# Designing a minibinder, swap by swap

Our target is a TfoX N-terminal domain-containing protein from Robiginitalea.

Target sequence: MPYSKELEDRLNRMLESRHPEASKHLTVKYMFGGLAYLYKGKMSVGVVGHSLMARVPANAMEQALLRRGARPMDFTGRVMKEFVFVDPEGFRDDSEMEQWIEWGLEHARQKSAPPKRIAGK

Starting binder: SEIFAFFGFLPMDPKTRKKALVLVQKYLEESKDDSKEKRMMKKLVDVALNEPEKLPDVFDEELKEQ

Predicted starting complex, target first:
Amino acid sequence: MPYSKELEDRLNRMLESRHPEASKHLTVKYMFGGLAYLYKGKMSVGVVGHSLMARVPANAMEQALLRRGARPMDFTGRVMKEFVFVDPEGFRDDSEMEQWIEWGLEHARQKSAPPKRIAGK
Amino acid sequence: SEIFAFFGFLPMDPKTRKKALVLVQKYLEESKDDSKEKRMMKKLVDVALNEPEKLPDVFDEELKEQ
Repeated sequence: MPYSKELEDRLNRMLESRHPEASKHLTVKYMFGGLAYLYKGKMSVGVVGHSLMARVPANAMEQALLRRGARPMDFTGRVMKEFVFVDPEGFRDDSEMEQWIEWGLEHARQKSAPPKRIAGK
Repeated sequence: SEIFAFFGFLPMDPKTRKKALVLVQKYLEESKDDSKEKRMMKKLVDVALNEPEKLPDVFDEELKEQ
């Protein structure tokens, strides 16, 4: 399999126990050699090999990339602002994995929010 | 399967990843396989090589259609 079954099981347990409301809106798809967790159709977190992948809000990217095991997605010398790969040392503790899940869900909620009519008008 | 695993290329260093994506693109262009997965991979590889800044939005669009 192109992804860790153990990581999938652990991620599912954390989503179900700590994010039961978000879990009602998650769809899991096998795509691109890994698992993608789609919150209302938007990528939030994923599993690739033994690594976690998270989409992170732009305002959290700098601090996210300072975390242990975090690596940017870099194409052609440019770091993509919304994606972080996390190696196993970056989520040994559940609290560490929880932070990545929270960032991924926050990003997906922002991307899935309906457009507002002009605020204050 | 490994050849078409786009996520599998992302941990590679940028230089090795670019070389791998060019080879995958060539393979996909020569393939007669017209599956949804291969069409999606073809599109993602093209965006990754030529318009990488658009990749997050293209990912979202392609994932919705699945």

Nothing here comes from an experiment: structures and outcomes alike are computed predictions.

## 1. Positions 7, 56 and 66

We begin in the binder with Phe7 to Leu, Pro56 to Gly and Gln66 to Asn. Predicted binding is about the same. Neither design settles convincingly on the target, so we have no contacts to compare. The starting binder remains the incumbent, the design on which each candidate is built.

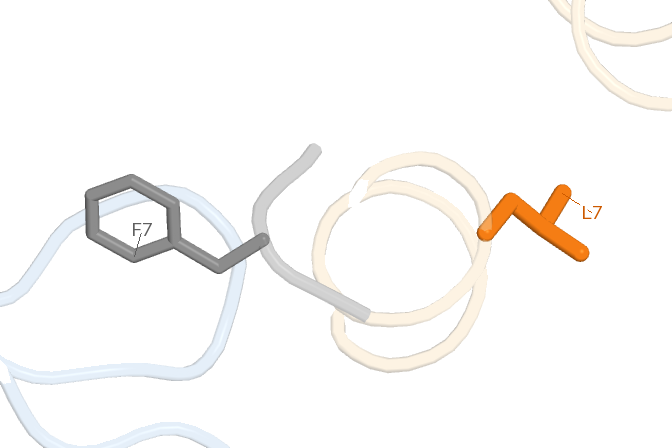
Phe7 to Leu, old side chain gray and new orange; target residues are blue in these close-ups, though none is near enough here. Each close-up shows one of several predicted models, with close polar atoms joined by dashes; some don't hold up in repeat predictions, and the text doesn't count them.

## 2. Positions 14, 55 and 63

Next come Pro14 to His, Leu55 to Phe and Leu63 to Arg, which leave predicted binding essentially unchanged. These swaps in the second and fourth helices still yield no reliable placement.

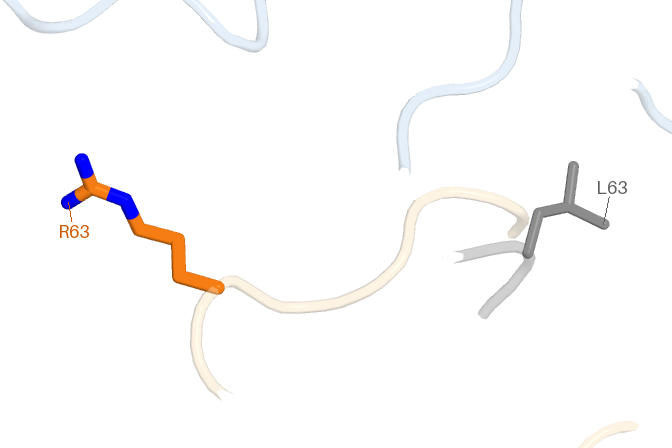
Leu63 to Arg, with no target residue close enough to draw.

## 3. Positions 5, 40 and 59

Ala5 to Gly, Met40 to Asn and Phe59 to Leu make no appreciable difference to predicted binding. We do see contacts now: Leu59, in the fourth helix, rests against target Met43 and Phe83, while Gly5 and Asn40 graze target Phe32. Even so, the incumbent stays.

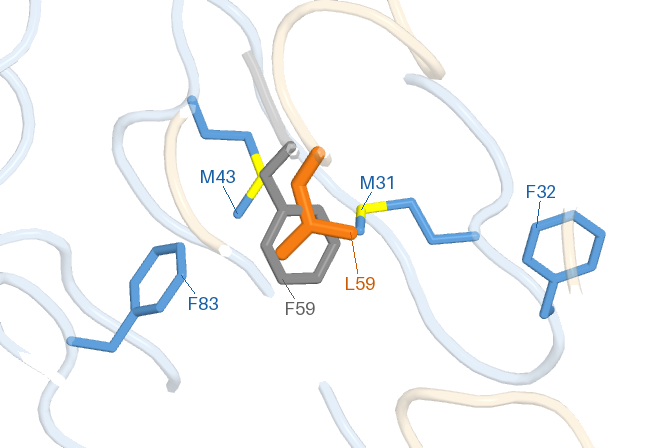
Phe59 to Leu, with target Met31, Phe32, Met43 and Phe83.

## 4. Positions 6 and 11

Phe6 to Ile and Pro11 to Ala, both in the first helix, are predicted to impair binding. With no trustworthy placement before or after, contacts cannot tell us why.

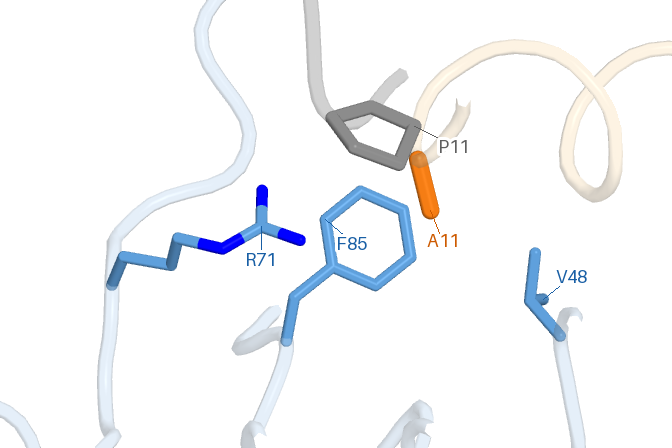
Pro11 to Ala, with target Val48, Arg71 and Phe85.

## 5. Positions 11 and 63

Pair Pro11 to Ala with Leu63 to Phe, and the candidate is predicted to bind worse. Its position on the target is again uncertain, leaving the decline unexplained.

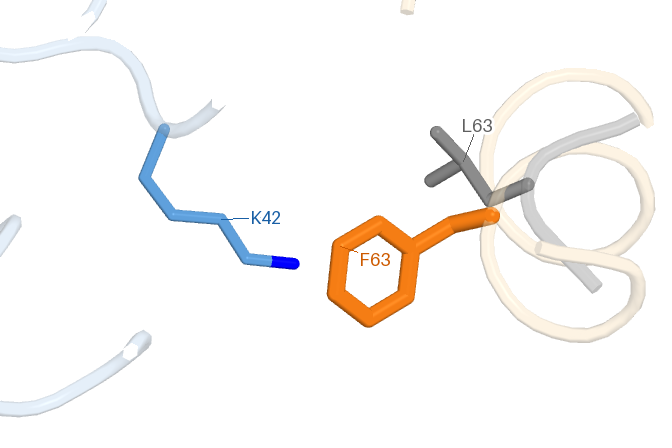
Leu63 to Phe, with target Lys42.

## 6. Positions 11, 56 and 63

Now take Pro11 to Ala, Pro56 to Gly and Leu63 to Phe. This candidate is predicted to bind better and becomes the incumbent. A defined interface appears: Ala11 meets target Phe85, Phe63 lies against target Met31 and Leu38, and the Gly56 backbone hydrogen-bonds to target Arg55.

Notice that only Gly56 separates this candidate from the previous one. Removing proline may let the fourth helix sit more comfortably. Yet candidate 1 carries Gly56 without benefit, so its value seems to depend on its companions.

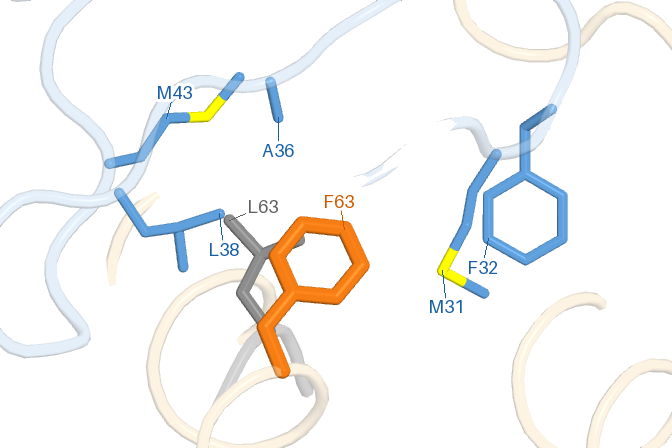
Leu63 to Phe, with target Met31, Phe32, Ala36, Leu38 and Met43.

## 7. Positions 6, 7 and 37

With Phe6 to Leu, Phe7 to Ile and Glu37 to Val, the design is predicted to bind far worse. In the incumbent, all three positions touch target Phe32, with Phe6 and Phe7 hydrogen-bonding to it backbone to backbone. Now the whole placement becomes uncertain. Isoleucine, branched close to the backbone, may fit position 7 poorly, but that swap is not isolated.

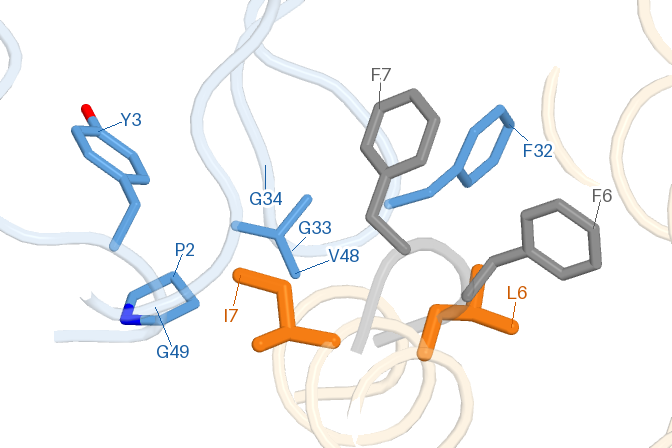
Phe7 to Ile and Phe6 to Leu, with target Phe32, Gly33, Gly34 and Val48.

## 8. Positions 8 and 59

Gly8 to Glu and Phe59 to Leu are predicted to improve binding, and both carry forward. Position 59 trades target Met43 for Phe32, while Glu8, like the glycine before it, only skims the surface. Binder Leu10 gains target Phe85, though some contacts elsewhere disappear. Perhaps the smaller residue at 59 lets the helices settle, but we cannot divide the credit.

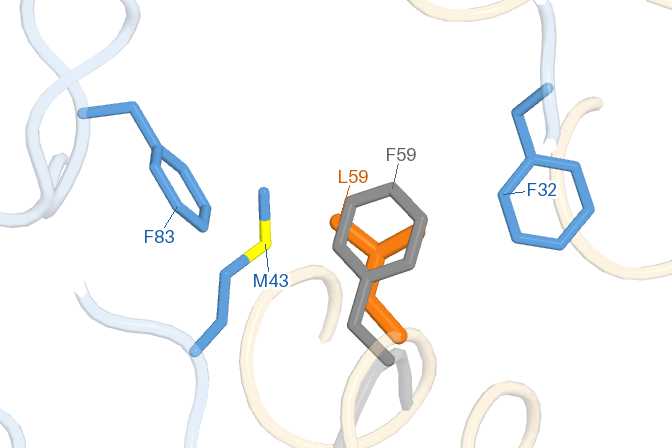
Phe59 to Leu, with target Phe32, Met43 and Phe83.

## 9. Positions 18, 53 and 66

The candidate with Lys18 to Ser, Glu53 to Phe and Gln66 to Phe is predicted to bind worse. Terminal residue 66 keeps target Met31 and adds a backbone hydrogen bond to target Lys29, while position 18 still brushes target Thr76. Position 53, however, loses its light touch on target Arg78 and Met80. Replacing an acid near arginine with an unpartnered hydrophobic ring may be the cost.

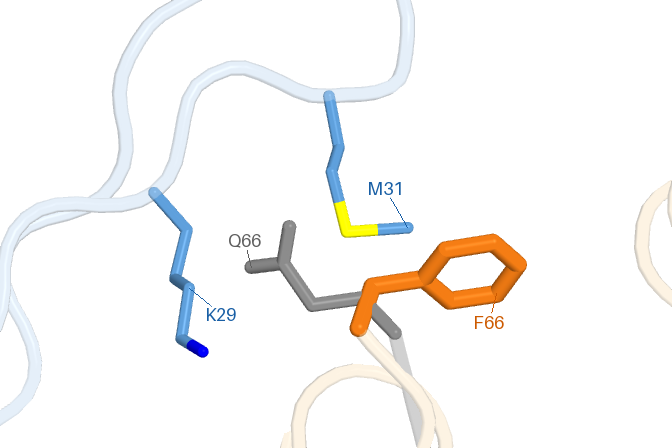
Gln66 to Phe, with target Lys29 and Met31.

## 10. Positions 4, 5 and 10

Phe4 to Val, Ala5 to Leu and Leu10 to Tyr are predicted to impair binding severely. The incumbent's Phe4, in a loop, shares a backbone hydrogen bond with target Gly33, and Leu10 nestles among target Met73, Phe75 and Phe85. No dependable arrangement survives. Tyrosine may be too bulky or polar for that patch, though the loop swaps could also be responsible.

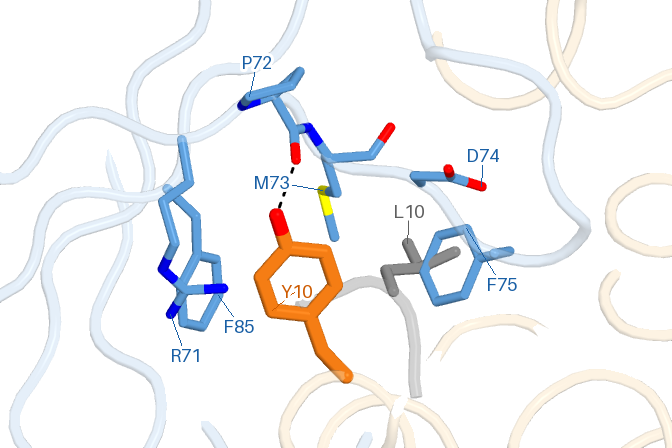
Leu10 to Tyr, with target Arg71, Met73, Phe75 and Phe85.

## 11. Positions 6, 7 and 10

Here we have Phe6 to Ile, Phe7 to Tyr and Leu10 to Val, and the result is predicted to bind worse. The binder shifts. Ile6 keeps its backbone bond to target Phe32, but Tyr7 loses its own, along with target Met43 and Met53. Its hydroxyl may not suit those oily neighbours. The shorter Val10 reaches only target Phe85, and binder Ala11 loses its hydrogen bond to target Arg71.

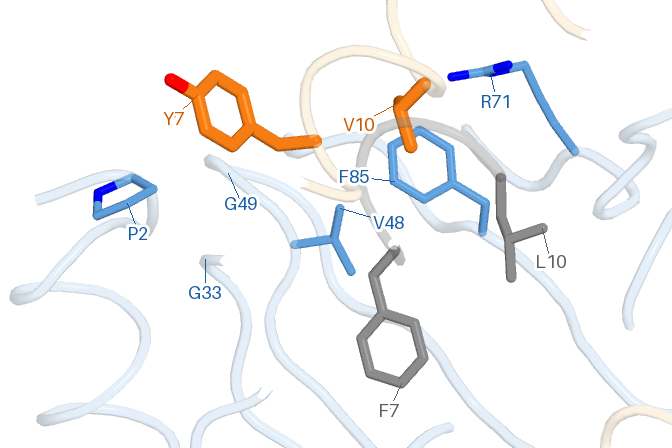
Phe7 to Tyr and Leu10 to Val, with target Pro2, Val48, Gly49 and Phe85.

## 12. Positions 11 and 60

Swap Ala11 to Gly and Asp60 to Arg, and the design is predicted to bind far worse. Consider what Asp60 does from the fourth helix: it touches target Lys42, hydrogen-bonds to the backbone of target Met43 and forms a salt bridge with target Arg55. Arginine would plausibly be repelled there, while Gly11 removes the methyl group facing target Phe85. Either could explain why the binder no longer docks convincingly.

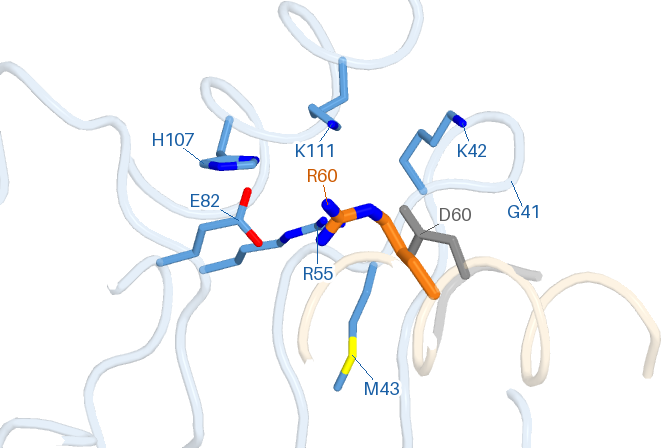
Asp60 to Arg, with target Lys42, Met43, Arg55 and Lys111.

## 13. Positions 7 and 9

Phe7 to Leu and Phe9 to Ile are predicted to improve binding, giving us a new incumbent. Leu7 gives up target Met43 but preserves the backbone bond to target Phe32 and the remaining packing, so a ring seems unnecessary. Position 9 has no lasting target contact either way. Binder Met41 and Glu62 also gain target Phe32, which may contribute.

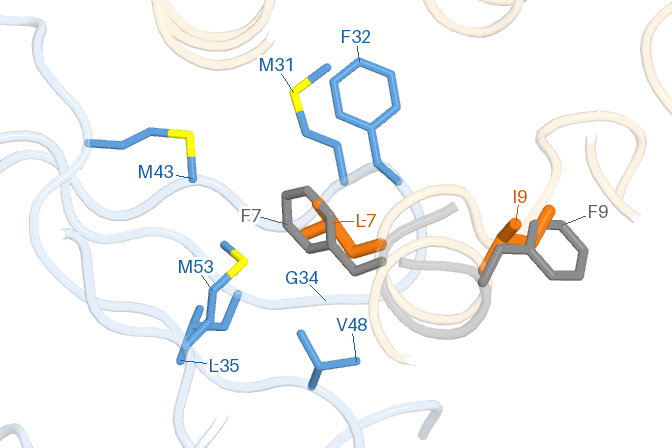
Phe7 to Leu and Phe9 to Ile, with target Phe32, Gly34, Val48 and Met53.

## 14. Positions 4, 17 and 48

Together, Phe4 to Tyr, Arg17 to Ile and Ala48 to Gly are predicted to impair binding greatly. Tyr4 meets target Gly33. In the second helix, Ile17 keeps target Phe75 but loses arginine's hydrogen bond to the backbone of target Asp74. Glycine may also loosen the third helix, where binder Met40 and Met41 lose contacts. We cannot separate these effects.

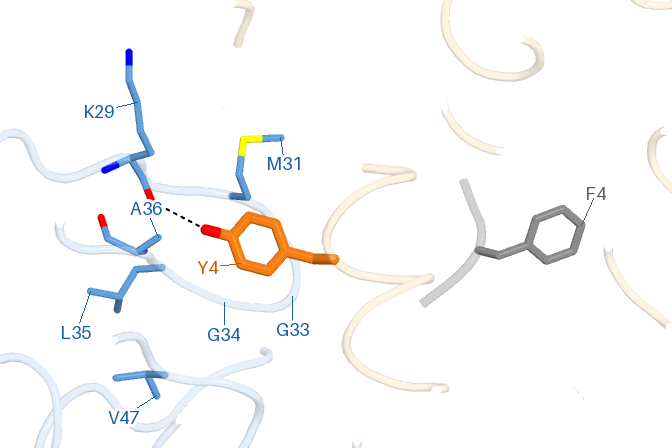
Phe4 to Tyr, with target Met31, Gly33 and Gly34.

## 15. Positions 6, 40 and 55

With Phe6 to Ile, Met40 to Ser and Leu55 to Ile, the candidate is predicted to bind better, and we keep all three. Ile6 adds packing to its backbone bond with target Phe32. Ser40 retains that residue while releasing target Met31. Ile55 presses against target Met73 and Phe75, which leucine only grazes, and binder Leu59 gains target Phe83. A snugger hydrophobic fit is a reasonable inference.

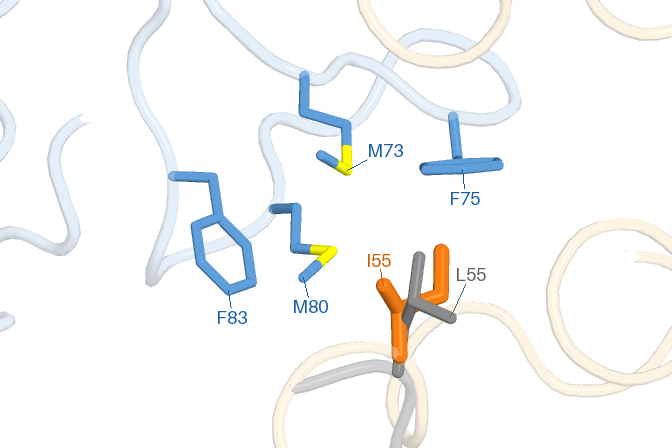
Leu55 to Ile, with target Met73, Phe75, Met80 and Phe83.

## 16. Positions 7, 37 and 60

Leu7 to Ile, Glu37 to Ala and Asp60 to Ser give a design predicted to bind far worse. Its placement is no longer credible. Glu37 has no stable target contact to lose, but serine cannot replace Asp60's salt bridge to target Arg55. Ile7 also accompanies a large decline again, so both are suspects.

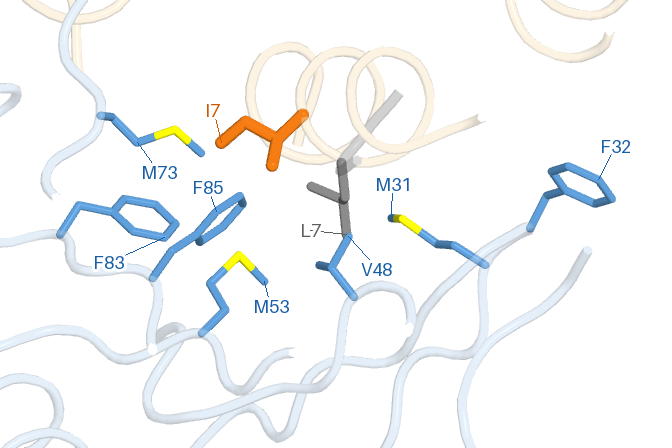
Leu7 to Ile, with target Met31, Phe32, Val48 and Met53.

## 17. Positions 5, 16 and 51

Ala5 to Gly, Thr16 to Ala and Glu51 to Asp are predicted to improve binding and join the incumbent. Their own contacts do not explain it: loop position 5 still skims target Phe32 and Gly33, and the others make no persistent contact. The effect may be indirect. Binder Glu8, Glu37 and Glu53 gain target Gly33, Phe32 and Met80 respectively, although binder Leu7 and Ile55 lose packing.

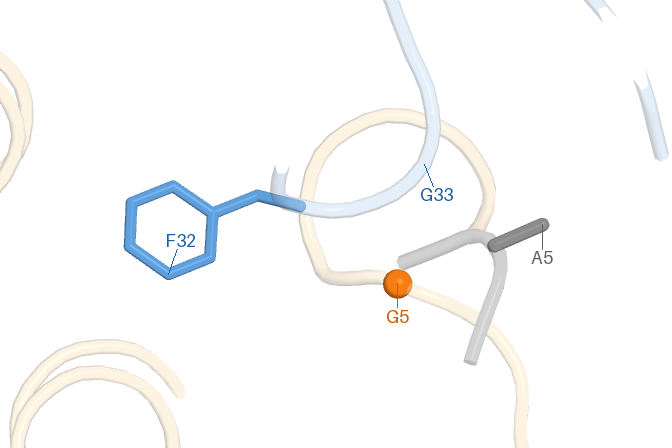
Ala5 to Gly, with target Phe32 and Gly33.

## 18. Positions 8, 52 and 63

Glu8 to Asp, Pro52 to Ser and Phe63 to Met are predicted to impair binding sharply. Asp8 loses target Gly33, Ser52 loses target Met80, and Met63 loses target Lys29 while keeping its hydrophobic neighbours. Other contacts come and go. The rigid rings at 52 and 63 may brace the fourth helix better, but no single swap can be blamed.

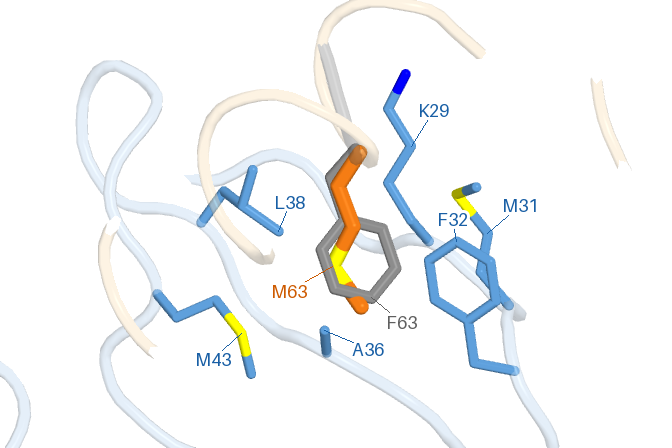
Phe63 to Met, with target Lys29, Met31, Phe32, Ala36, Leu38 and Met43.

## What this target wants

The best design overall is candidate 17, predicted to bind far better than the start, with a confidently modelled interface.

Final binder: SEIFGILEILAMDPKARKKALVLVQKYLEESKDDSKEKRSMKKLVDVALNDPEKIGDVLDEEFKEQ

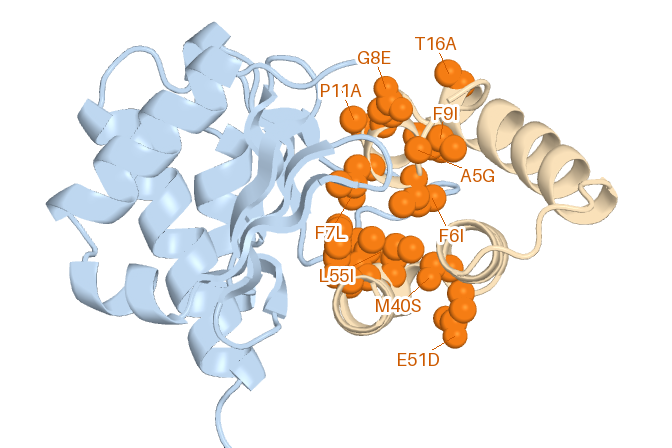
The final complex, target pale blue and binder pale orange, with side chains that differ from the start as orange spheres.

So what do the predictions favor? In the binder's first helix, they favor hydrophobic Ile6 and Leu7, both bonded through the backbone to target Phe32, with Leu10 against target Met73 and a small Ala11 against target Phe85. In the second helix, Arg17 supplies a hydrogen bond to the backbone of target Asp74.

Along the fourth helix, they favor Pro52 beside target Phe75 and Met80, glycine over proline at 56, leucine at 59, and aromatic Phe63 on the patch around target Met31, Leu38 and Met43. Acids complement the target's positive charges: binder Asp60, Glu53 and Asp57 pair with target Arg55, Arg78 and Lys111 respectively.

The predictions argue against losing the acid at binder position 60, placing isoleucine or tyrosine at 7, placing tyrosine or valine at 10, and replacing Arg17, Pro52 or Phe63. Those swaps all come bundled with others, so treat each warning as an inference.